Reading a minibinder's interface with ribonuclease P protein

The binder covers a patch of helix, strand and loop on the ribonuclease P protein component from Pseudomonadota, where hydrophobic side chains lie among lysines and arginines.

Target sequence: MPKTLKFESLKGNSEFKKILSAKKVSSDLFTIYYANKETAPEINKIHISFVSAKKLGNAVKRNKIRRRLKMAARKAITEIDSFNNKYKYAVFAKSKIYDVDFNKIVQELGYKFGSLK

Starting binder, 86 residues: HEEEEEEEEEEIYNALLDILLEIAKLIIMVMKAKSISSKEKKKKLKKLEKRLDNVFDDLEFLEEDDAKKLEKIIKKLKKAIKKIRQ

The binder's first helix lies against target F16, L20, V51 and F92, with glutamates reaching target K17, K54, R62 and R66. Its second helix meets target K24, Y33 and F92. Every structure and binding verdict here comes from computation, not experiment. Mutations are always in the binder, and each round is compared with the baseline, the best design so far.

1. Problem: How does E9D/F61S compare with the starting design? Solution: It is a poorer predicted binder, and is discarded. In the first helix, E9 packed on target A53 and K54 and hydrogen-bonded to the latter's backbone. In the second, F61 lay against target Y33 and F92. Both replacements are shorter, but the modelled complex is too uncertain to blame either.

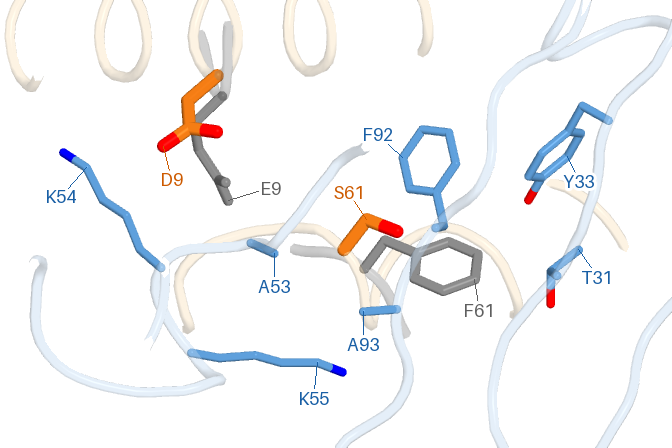
E9D/F61S near target Y33, A53, K54 and F92, with old side chains gray, new ones orange and target residues blue. The close-ups each come from a single predicted structure, whose polar contacts are dashed; the description keeps to bonds found in a majority of the models.

2. Problem: What follows from H1Y/E60F/L62E? Solution: The design ranks lower and is set aside. Loop residues H1 and L62 only grazed the target, while E60 hydrogen-bonded through its backbone to target K55. No reliable placement emerges for the mutant, so the cause stays open.

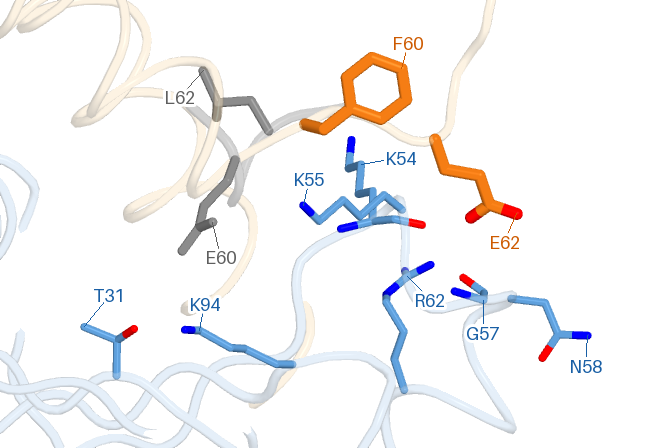
E60F and L62E near target K54, K55 and R62.

3. Problem: Does I12L/F61V help? Solution: No, it is predicted to bind worse and is dropped. I12, in the first helix, nestled against target F16, V51 and F92. Leucine branches differently, and valine lacks the ring of F61. Either could spoil the hydrophobic fit, though the new contacts cannot be modelled with confidence.

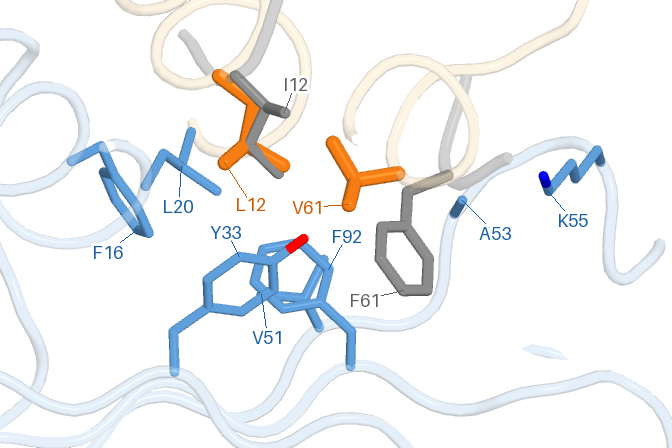
I12L/F61V among target F16, Y33, V51 and F92.

4. Problem: What does D57E do? Solution: Predicted binding is about the same, and the baseline stays. The longer acid turns a glancing contact between the second helix and target K24 into a salt bridge. Competition from water may leave that charge pair worth little.

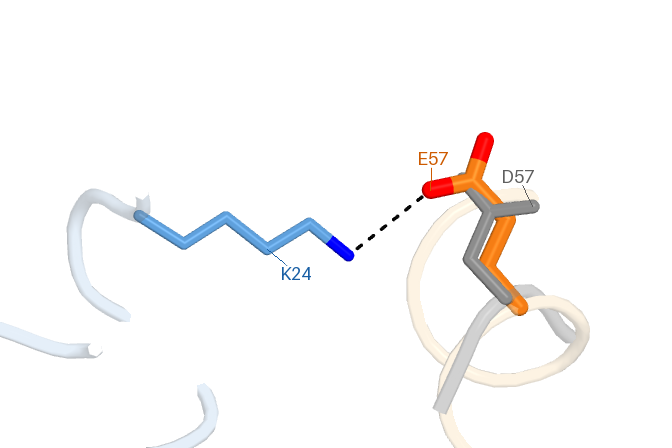
D57E beside target K24.

5. Problem: How does N14L/F61Y fare? Solution: It is a better predicted binder and becomes the baseline. Y61 keeps the ring packing on target Y33 and F92, and adds a hydrogen bond to that tyrosine. In the first helix, L14 packs on target N13, which asparagine only brushed, and A15 joins it. Binder D58 loses its salt bridge to target K24. Either mutation could supply the gain.

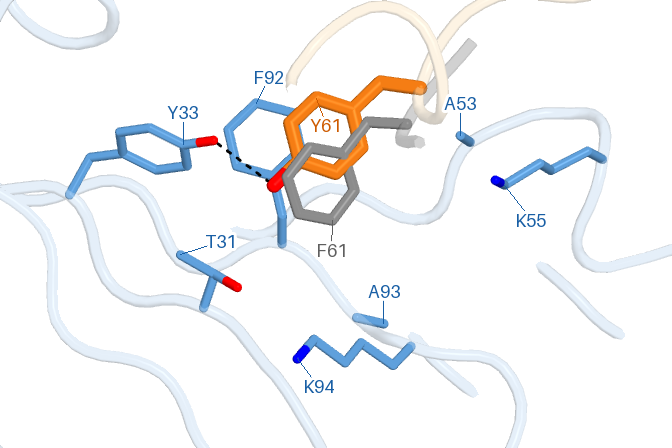
F61Y near target Y33, F92 and A93.

6. Problem: What is the effect of Y61Q? Solution: It is expected to reduce affinity, so Y61 stays. Glutamine still hydrogen-bonds to target Y33 and touches target F92, but no longer packs on the tyrosine. Binder L14 also leaves target N13, while D58 regains its salt bridge. The ring's broad surface seems to matter more than the hydrogen bond.

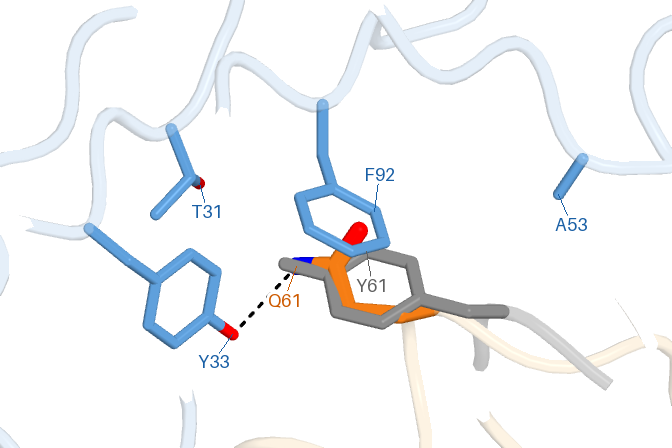
Y61Q beside target Y33 and F92.

7. Problem: How does E9Y rank? Solution: It ranks higher and is carried forward. Tyrosine gives up the hydrogen bond to the backbone of target K54 but still packs on that residue, plausibly because a ring suits lysine's hydrocarbon stem. Binder E8 gains a salt bridge to target R66 and E11 meets target F16, so the benefit may be partly indirect.

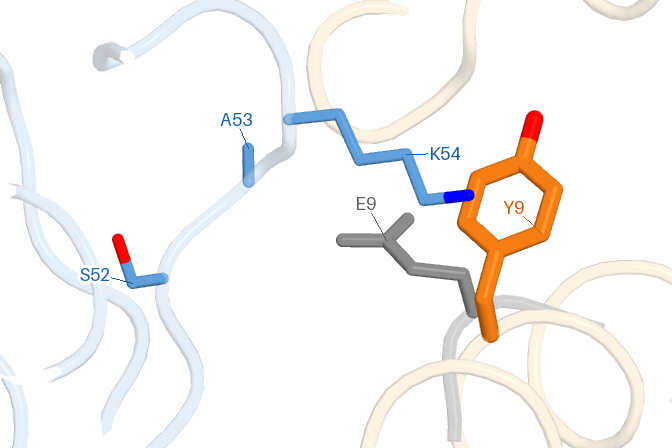
E9Y beside target S52, A53 and K54.

8. Problem: What happens with E11Y/L16E? Solution: The design is a far poorer predicted binder and is rejected. In the first helix, Y11 adds packing on target K11 but loses the hydrogen bond to the backbone of target G12. E16 still touches target L20, putting a charge against a hydrophobic side chain, a likely cost. Binder Y61 also loses contact with target Y33. Neither mutation is tested alone.

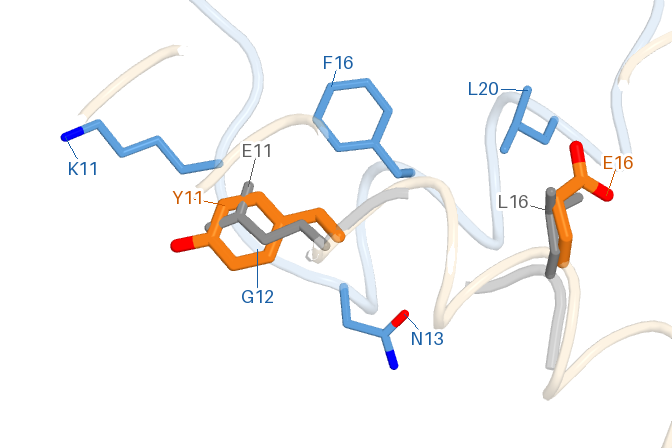
E11Y/L16E near target K11, G12, F16 and L20.

9. Problem: Is E8K/E60I an improvement? Solution: No, it is computed to be unfavorable, and the baseline holds. K8 stays on target F16 and hydrogen-bonds to the backbone of target L10, but the salt bridge to target R66 goes. Position 60 makes little contact either way. Binder E5 and E6 lose salt bridges as E2 and E7 gain them. A positive charge on this basic surface may shift the first helix.

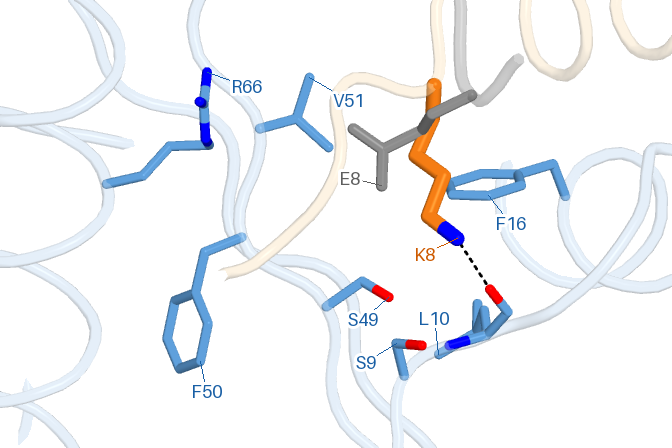
E8K near target L10, F16 and R66.

10. Problem: Where does E2H/I12F/Y61F rank? Solution: It ranks far lower and is abandoned. E2 had rested on target A59, I12 on target F16, V51 and F92, and Y61 on target Y33 and F92. Phenylalanine may be too bulky at 12, and at 61 it lacks the hydroxyl. Without a trustworthy model of the complex, these remain guesses.

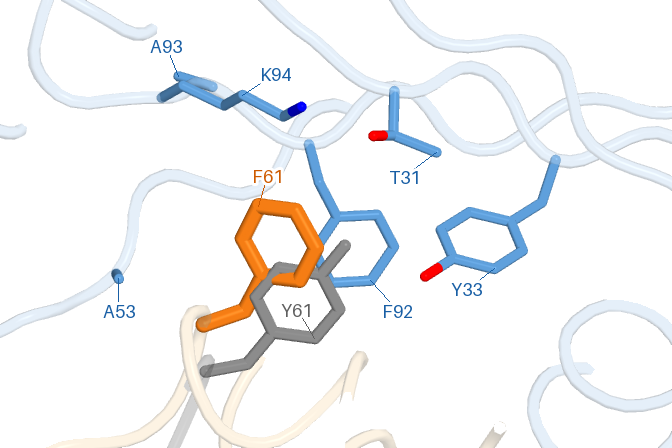
Y61F near target Y33 and F92.

11. Problem: What does E8Q bring? Solution: It is expected to enhance affinity and joins the baseline. Glutamine forfeits the salt bridge to target R66, keeps packing on target F16, and gains contact with target V51 and a hydrogen bond to the backbone of target F50. A neutral amide can donate that bond, and probably sits beside hydrophobic residues more easily than glutamate or lysine.

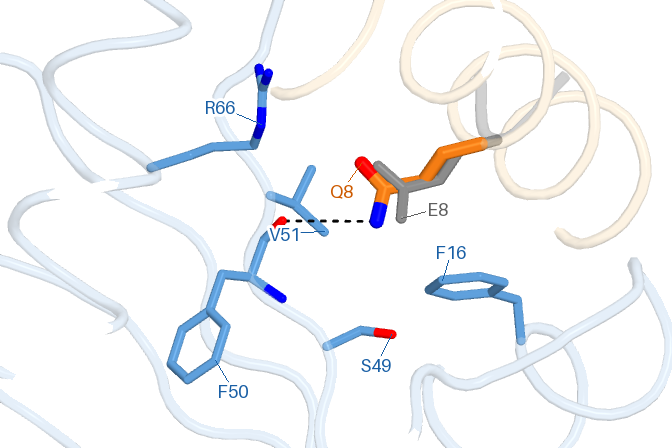
E8Q among target F16, F50, V51 and R66.

12. Problem: Does E5D make a difference? Solution: Yes, it is predicted to bind worse, and E5 remains. Aspartate keeps the salt bridges from the first helix to target R62 and R66 but stops packing on the former. Binder Y61 also parts from target Y33. Side-chain length apparently counts along with charge.

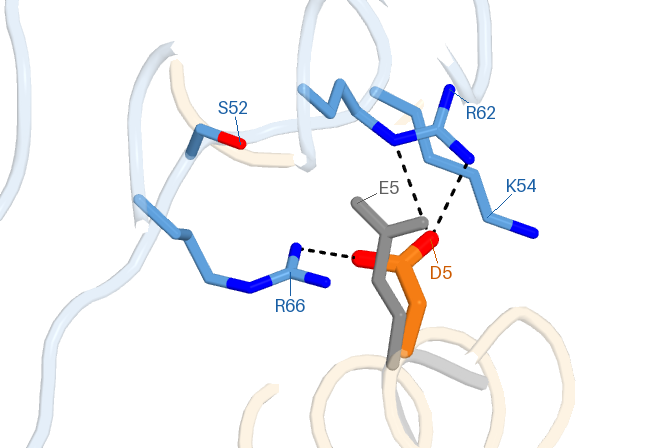
E5D beside target R62 and R66.

13. Problem: What comes of E22S/E40K/E63S? Solution: It is computed to be strongly unfavorable and is not kept. S22 trades a salt bridge to target K17 for a hydrogen bond, and loop residue S63 gives up both salt bridge and packing at target K54. Position 40 has no lasting target contact. Binder Y9 and Y61 gain hydrogen bonds, but removing acids and adding a lysine probably weakens attraction to the basic target.

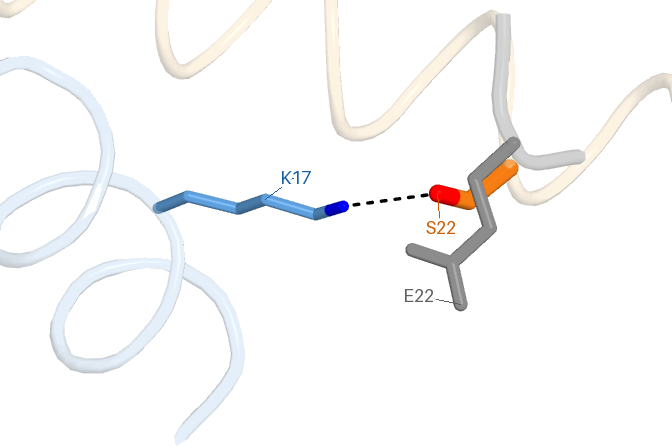
E22S beside target K17.

14. Problem: How does E11M/K34E/D58V compare? Solution: It is predicted to bind better and becomes the baseline. Flexible M11 loses the hydrogen bond to the backbone of target G12 but packs on target K11, G12 and F16. In the second helix, V58 exchanges a hydrogen bond to target Y33 for packing on target F92. Loop position 34 stays out of steady contact. Binder Y9 gains hydrogen bonds to target R62 and the backbone of target S52, while Y61 leaves target Y33. Added hydrophobic contact may explain the gain, but no single mutation can be credited.

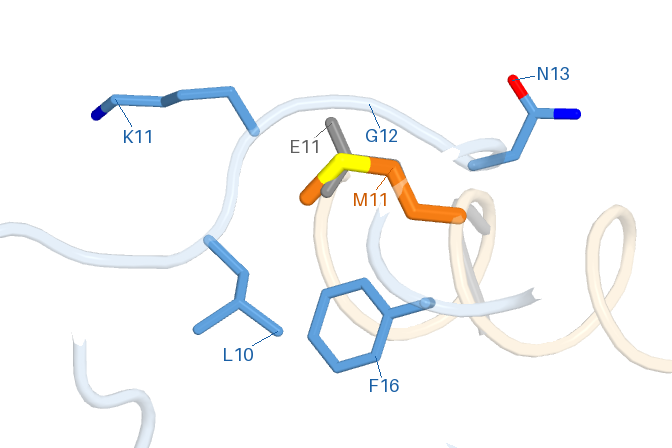
E11M near target K11, G12 and F16.

15. Problem: What results from E5Y/E60W? Solution: The design ranks lower, so neither mutation is retained. Y5 packs on target K54, R62 and R66 but cannot form glutamate's salt bridges. W60 spreads over target A53, K55 and L56, while binder Y9 loses its hold on target S52 and K54. The added packing seems not to repay these losses.

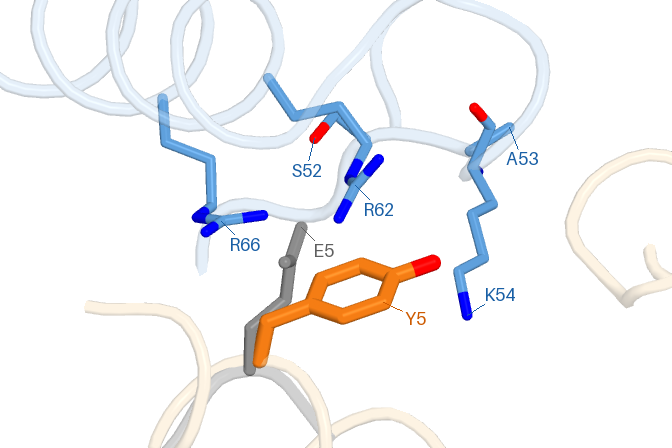
E5Y near target K54, R62 and R66.

16. Problem: How does A15G perform? Solution: It is a poorer predicted binder, and A15 stays. Alanine packed on target N13, F16 and K17, whereas glycine only skims N13 and K17. Binder Y9 also loses its hydrogen bonds. The methyl group probably fills a small space, and glycine may loosen the first helix.

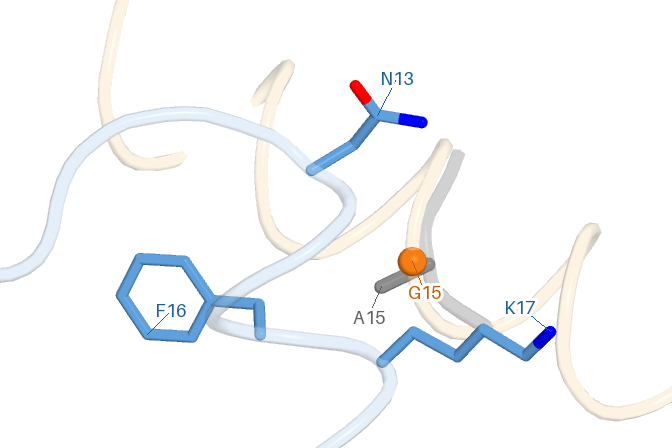
A15G beside target N13, F16 and K17.

17. Problem: What does D57F change? Solution: The ranking is essentially level, and the baseline stands. A salt bridge to target K24 gives way to packing on target T31. Binder N54 gains contacts with target L20 and Y33, while L16 loses its own with target L20. Together with round 4, this suggests a tolerant position.

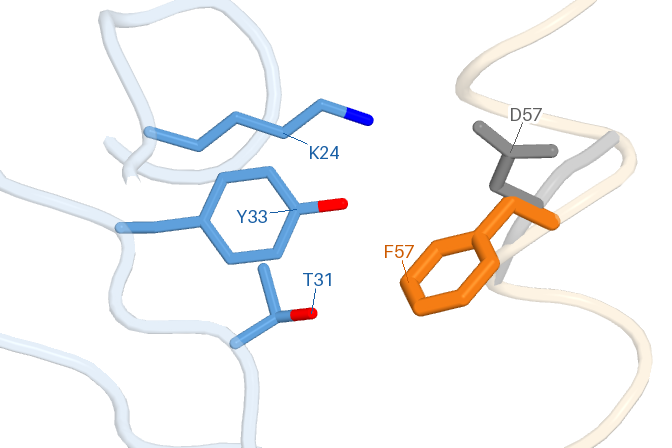
D57F near target K24, T31 and Y33.

18. Problem: Does K50S alter the picture? Solution: Predicted affinity hardly moves, and the mutation is not adopted. Neither side chain at this second-helix position makes steady contact with the target.

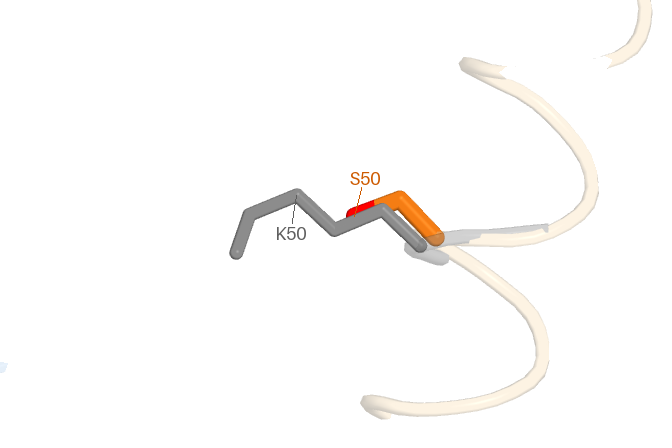
K50S, with no target residue close enough to draw.

19. Problem: What is the outcome of F56H? Solution: It ranks about the same, leaving the baseline in place. Neither ring engages the target consistently from the second helix, which probably explains the indifference.

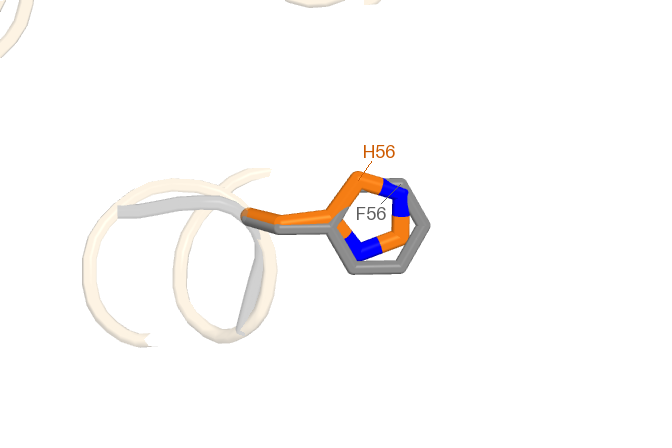
F56H, with no target residue near enough to show.

The best design is that of round 14, carrying E8Q/E9Y/E11M/N14L/K34E/D58V/F61Y. It is a far better predicted binder than the start, with a confidently modelled interface.

Final binder: HEEEEEEQYEMIYLALLDILLEIAKLIIMVMKAESISSKEKKKKLKKLEKRLDNVFDVLEYLEEDDAKKLEKIIKKLKKAIKKIRQ

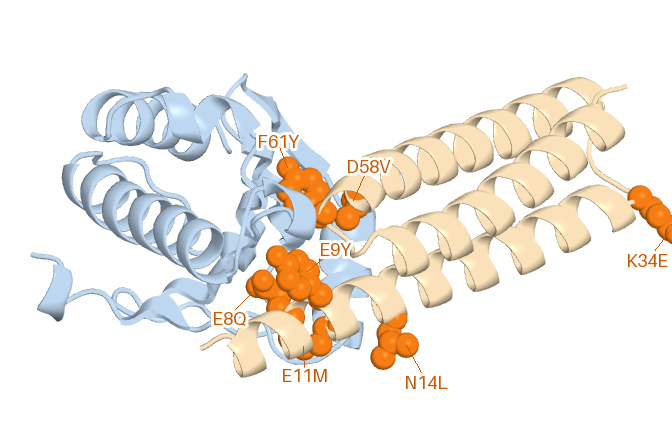
The final complex, with the target pale blue, the binder pale orange and side chains that differ from the start as orange spheres.

The predictions favor a hydrophobic center covering target F16, L20, V51 and F92. Binder I12, A15, L16 and I19 supply it, joined by M11 and V58, though of these only A15 is tested alone. They favor a neutral amide at binder position 8 to reach the backbone of target F50, and tyrosines at 9 and 61. In the final model, Y9 packs on target K54 and Y61 on target S52, A53, F92 and A93.

Around that center, the predictions favor glutamate at binder position 5 for target R62 and R66, and keeping acids at 22 and 63, near target K17 and K54. Binder positions 50, 56 and 57 tolerate the changes tried. They argue against shortening the side chain at 5 or 15 and removing the ring at 61. Less certainly, because other mutations came with them, they also disfavor reshaping I12, placing a charge at 16 and adding positive charge against this basic surface.